The target was the stress-response A/B barrel domain-containing protein from Verrucomicrobiota.

Target sequence: MQYPERRFSTIDFLQELGILGQMITHVVVFWLDKPYGENRERLLAATKLLGKIAGADNFRAGVTVPSSRGVVDDSFAVAISMDFADQEAADSYQAHPEHQKFIQEAVKPLVKRFVVYDFGEA

Starting antibody Fv, numbered sequentially along each chain: VH: EVQLVQSGAEVKKPGSSVKVSCKASGGTFNNYVTSWVRQAPGQGLEWMGVINPILDIINYAQKFQGRVTITADESTSTAYMELSSLRSEDTAVYYCAREEQGPHPDISWGQGTLVTVSS VL: NFMLTQPHSVSESPGKTVTISCTRSSGSSGFGEVQWYQQRPGSAPTTVIYENKNRPSGVPDRFSGSIDSSSNSASLTISGLKTEDEADYYCQSRVSSSYSYVFGGGTKLTVL

All structures and changes in binding described here were predicted by computer, and none was measured in an experiment.

The first step combined heavy Asp56Leu with light Glu51Asp and Arg94Tyr, and was predicted to weaken binding greatly. Light Glu51, in CDR-L2, had formed salt bridges with Lys112 and Arg113 on a target strand, while the other two residues had only grazed the target. The mutant could not be placed reliably, so its contacts offered no explanation. The starting design remained the current lead.

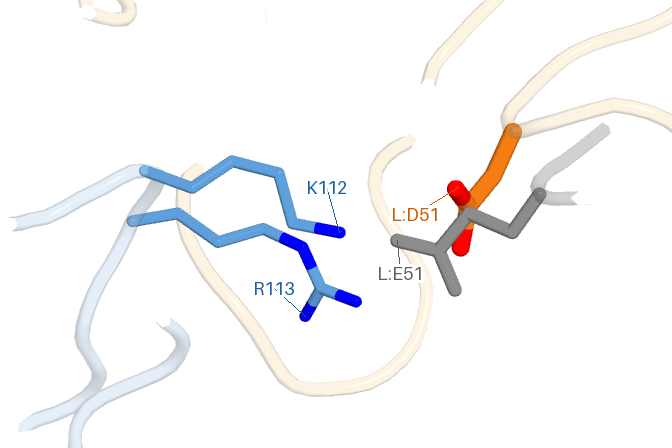
Light Glu51Asp beside target Lys112 and Arg113, with the old side chain gray, the new one orange and target residues blue. Here and below, any dashes link polar atoms that lie close in one sampled model; only those that persist from model to model count as bonds in the text.

Heavy Asp56Gly, Gln101Gly and Pro105Ala came next and fell far behind in the prediction. Heavy Gln101 and Pro105, both in CDR-H3, had rested against target Arg113. Trimming them may have removed that packing and loosened the loop, although no dependable model of the complex emerged to support this.

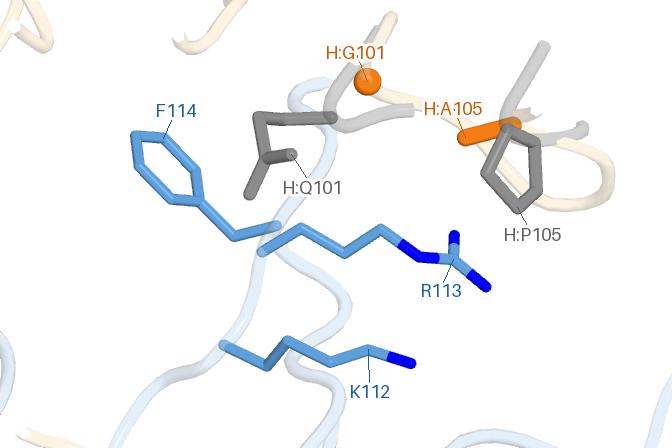
Heavy Gln101Gly and Pro105Ala near target Lys112, Arg113 and Phe114.

The third step, light Glu33Asp with light Asn52Asp, was predicted to strengthen binding. The shorter light Asp33, in CDR-L1, kept the salt bridge to target Lys112 and added one to target Lys34, plus a hydrogen bond to target Tyr36. Light position 52, previously without a stable contact, now paired with the same Lys34. Acids appeared to suit this lysine-bearing patch, and both mutations entered the current lead.

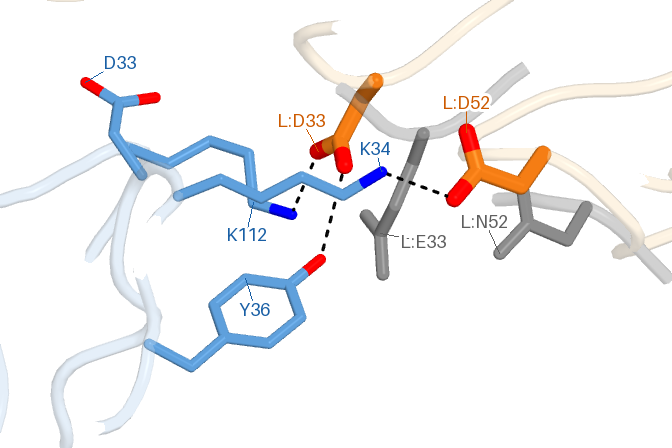
Light Glu33Asp and Asn52Asp with target Asp33, Lys34, Tyr36 and Lys112.

Heavy Pro103Met, together with light Gly32Leu and Glu51Thr, was expected to hurt badly. Heavy Pro103 had lain against target Trp31 and hydrogen-bonded through its backbone to target Arg113, whereas light Gly32 had made little contact. Threonine lacked the charge for the salt bridges of light Glu51, but with the mutant's placement uncertain, the cause stayed open.

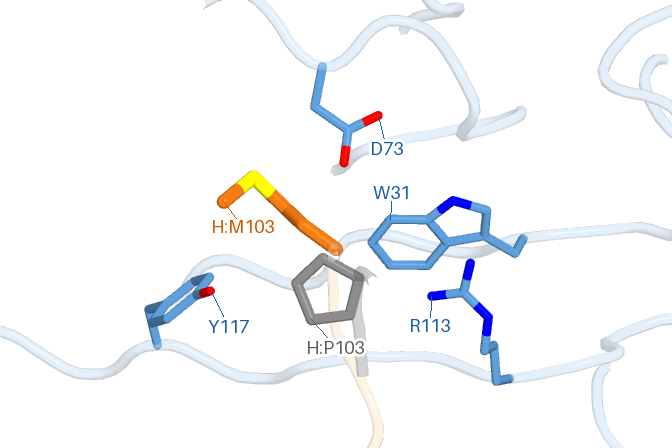
Heavy Pro103Met among target Trp31, Asp73, Arg113 and Tyr117.

The fifth step tried heavy Pro103Met and light Gly32Leu alone, and also came out far behind in the prediction. This pair was therefore harmful even with light Glu51 intact. Methionine retained proline's contacts and reached target Asp73, and the leucine backbone bonded to target Lys34, but light Asp33 lost its hydrogen bond to target Tyr36. These modest shifts hardly explained so large a drop.

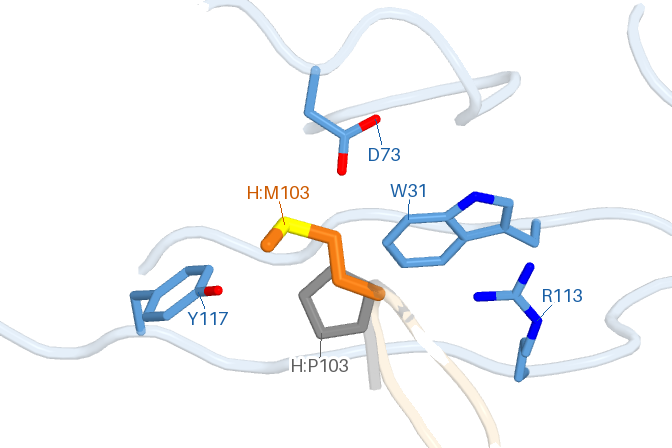
Heavy Pro103Met with target Trp31, Asp73 and Arg113 nearby.

Pairing heavy Gln101Tyr with the reversion light Asp33Glu was predicted to weaken binding. Tyrosine stayed against target Arg113 and added packing and a hydrogen bond with target Lys112. The glutamate held on to target Lys112 and Tyr36, but lay against target Lys34 without a salt bridge, and heavy Phe29 left target Val115. The extra packing evidently did not compensate, though neither mutation could be blamed alone.

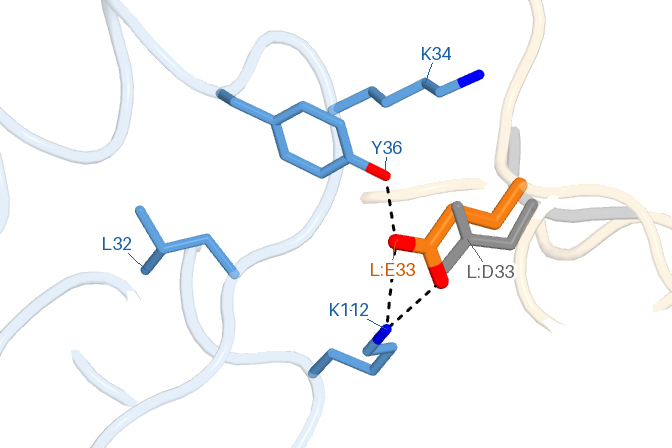
Light Asp33Glu amid target Leu32, Lys34, Tyr36 and Lys112.

In the seventh step, heavy Leu55Gly, Gly102Pro and Pro103Gly were expected to hurt severely. Heavy Leu55, in CDR-H2, had covered target Val107 and Phe114 and made a backbone hydrogen bond to target Lys108; glycine did neither. In CDR-H3, positions 102 and 103 traded roles, with proline still meeting target Trp31 and glycine bonding to target Arg113. Uncovering the hydrophobic patch was a plausible cost, as was the loss of the bond between light Asp33 and target Tyr36.

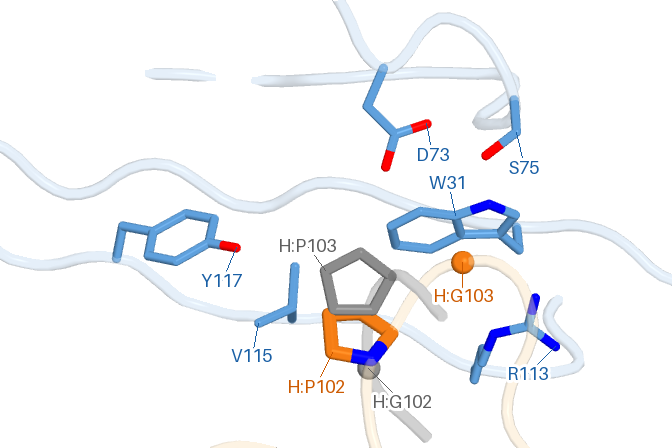
Heavy Gly102Pro and Pro103Gly near target Trp31, Asp73, Arg113 and Val115.

Heavy Asn52Lys with light Glu51Asp and Tyr99Trp came out ahead in the prediction and gave the new current lead. Light Tyr99 had only skimmed the target, but tryptophan hydrogen-bonded to the backbone of target Lys108. Light Asp51 preserved both salt bridges, and heavy Lys52 just brushed target Phe114. Nearby, heavy Glu99 paired with target Arg113, heavy Ile54 met target Phe114, and heavy Pro103 met target Asp73. These gains apparently outweighed losses such as the bridge from light Asp33 to target Lys34. Light Glu51Asp, discarded in the first step, was thus acceptable in different company.

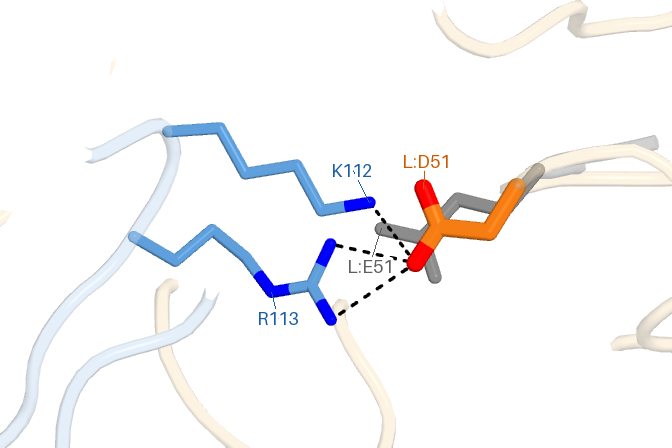
Light Glu51Asp facing target Lys112 and Arg113.

The ninth step introduced heavy Gly102Val and light Asp51Tyr, and was predicted to weaken binding sharply. Tyrosine lay against target Lys112 and Arg113 but could not balance their charge. Valine reached target Val115 while giving up glycine's backbone bond to target Arg113. Heavy Asn31, Glu99 and Pro103 also lost contacts, suggesting a wider disturbance.

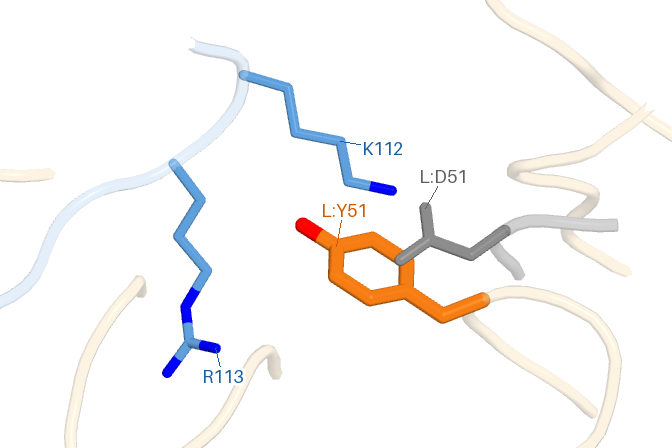
Light Asp51Tyr next to target Lys112 and Arg113.

Light Asp51Tyr, this time with heavy Asn31Leu and light Phe31Thr, again finished far behind in the prediction. Tyrosine replaced both salt bridges with packing against target Lys112 only. Heavy Leu31 lost asparagine's hydrogen bond to the backbone of target Phe114, while light position 31 stayed peripheral. Both tyrosine steps pointed to a need for negative charge at light position 51, though neither isolated it.

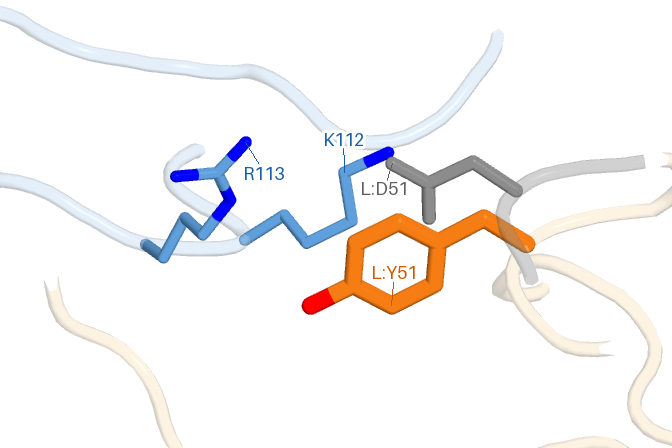
Target Lys112 and Arg113 alongside light Asp51Tyr.

The eleventh step, heavy Phe29Ser and Gln101Ser, was expected to help, and both mutations joined the current lead. Heavy position 29 had no lasting contact just before or after the change. Heavy Ser101 exchanged packing against target Arg113 for a hydrogen bond to the backbone of target Phe114. Heavy Asn31 settled against that phenylalanine as heavy Ile54 withdrew, and light Arg94 gained packing with target Asp33. A small hydroxyl side chain may have fitted this strand better than glutamine, glycine or tyrosine.

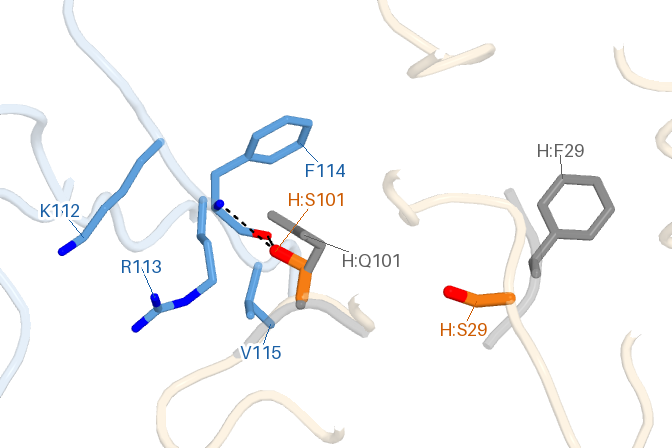
Heavy Gln101Ser and Phe29Ser with target Lys112, Arg113, Phe114 and Val115.

For heavy Gly102Leu and Pro103Phe with light Arg94Met, the prediction was much weaker binding. Leucine lost the backbone bond to target Arg113, and phenylalanine lost proline's packing with target Trp31 and Asp73. Uncharged methionine forfeited the salt bridge to target Asp33. Both that lost pairing and excess bulk in CDR-H3 could have contributed.

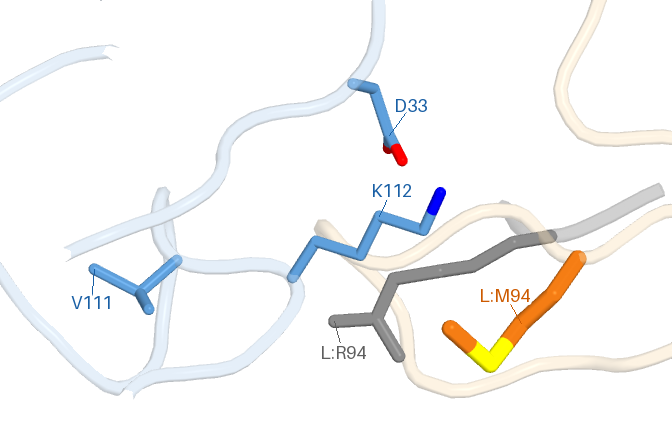
Light Arg94Met near target Asp33, Val111 and Lys112.

Heavy Ile57Asp and Pro103Arg, the thirteenth step, came out behind in the prediction. Aspartate lay against target Lys108, as isoleucine had, without forming a salt bridge. Arginine kept proline's packing and added a salt bridge to target Asp73 and a hydrogen bond to target Ser75. However, light Arg94 lost its packing with target Lys112, and light Ser96 its bond to target Lys34. Those losses, or giving up proline's rigidity, may have outweighed the new bonds.

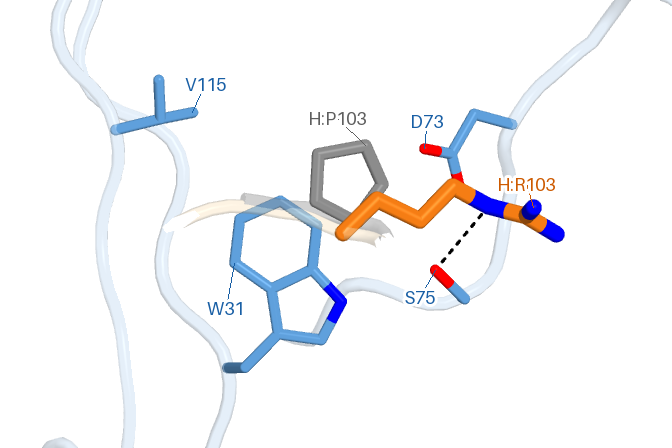
Heavy Pro103Arg among target Trp31, Asp73, Ser75 and Val115.

Heavy Asp56Glu and Glu99Asp left predicted binding about the same and were not kept. Heavy position 56 still only grazed target Lys108, while the shorter heavy Asp99 no longer reached target Arg113. The hydrogen bonds from heavy Ser101 and Gly102 vanished too. The contacts did not explain why this cost so little, a warning against treating every modelled bond as essential.

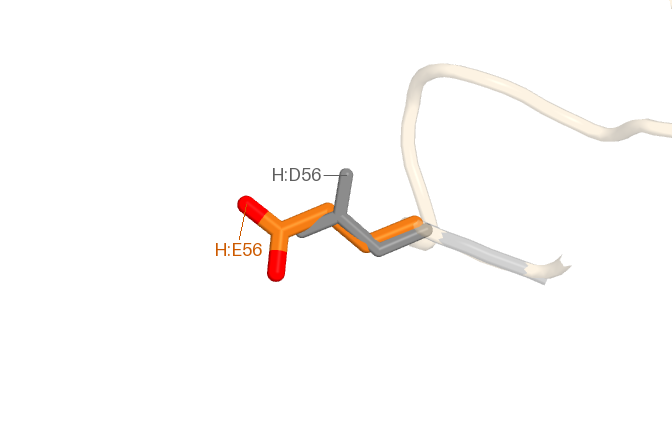
Heavy Asp56Glu, with no target residue near enough to be drawn.

Light Phe31Leu and Ser97Arg came out roughly level in the prediction, leaving the current lead unchanged. Light position 31 remained at the fringe of target Lys34. Light Ser97 had sat against target Pro109, whereas arginine approached the similarly charged target Arg42. A new backbone hydrogen bond from light Gly32 to target Lys34 may have offset any repulsion.

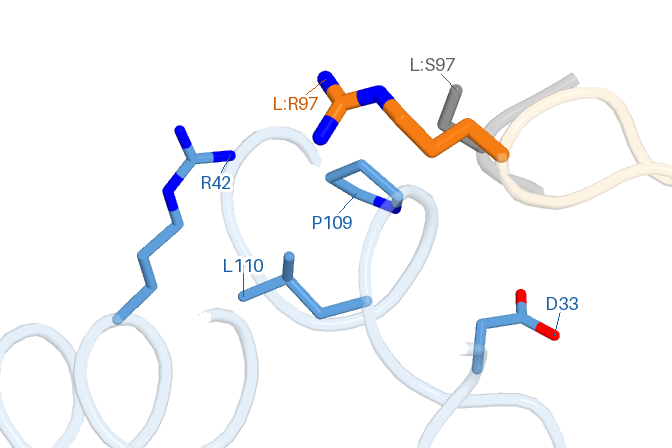
Light Ser97Arg with target Asp33, Arg42, Pro109 and Leu110.

The best design was therefore that of the eleventh step, far ahead of the start in the prediction and with a confidently modelled interface. It carried heavy Phe29Ser, Asn52Lys and Gln101Ser, and light Glu33Asp, Glu51Asp, Asn52Asp and Tyr99Trp.

Final sequence: VH: EVQLVQSGAEVKKPGSSVKVSCKASGGTSNNYVTSWVRQAPGQGLEWMGVIKPILDIINYAQKFQGRVTITADESTSTAYMELSSLRSEDTAVYYCAREESGPHPDISWGQGTLVTVSS VL: NFMLTQPHSVSESPGKTVTISCTRSSGSSGFGDVQWYQQRPGSAPTTVIYDDKNRPSGVPDRFSGSIDSSSNSASLTISGLKTEDEADYYCQSRVSSSWSYVFGGGTKLTVL

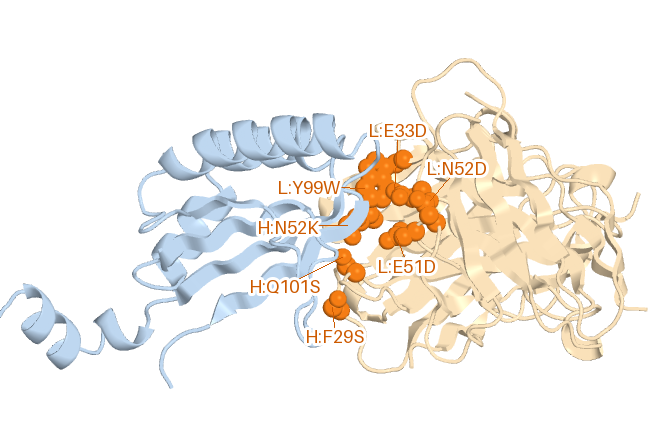
The whole final complex, with the target pale blue, the binder pale orange and side chains that differ from the start as orange spheres.

Overall, the predictions favored aspartates at light positions 33, 51 and 52 facing target Lys34, Lys112 and Arg113, with positively charged light Arg94 opposite target Asp33. They favored side chains able to hydrogen-bond to the target backbone: heavy Asn31 and Ser101 at target Phe114, and light Trp99 at target Lys108. The preferred nonpolar packing placed heavy Leu55 over target Val107 and Phe114, heavy Pro103 against target Trp31, and heavy Pro105 against target Arg113. Because mutations always came in groups, these preferences remained inferences. The clearest things to avoid were neutralizing light position 51 and replacing the compact heavy Gly102–Pro103 pair, since every design that did either fell behind in the prediction, even when it gained contacts.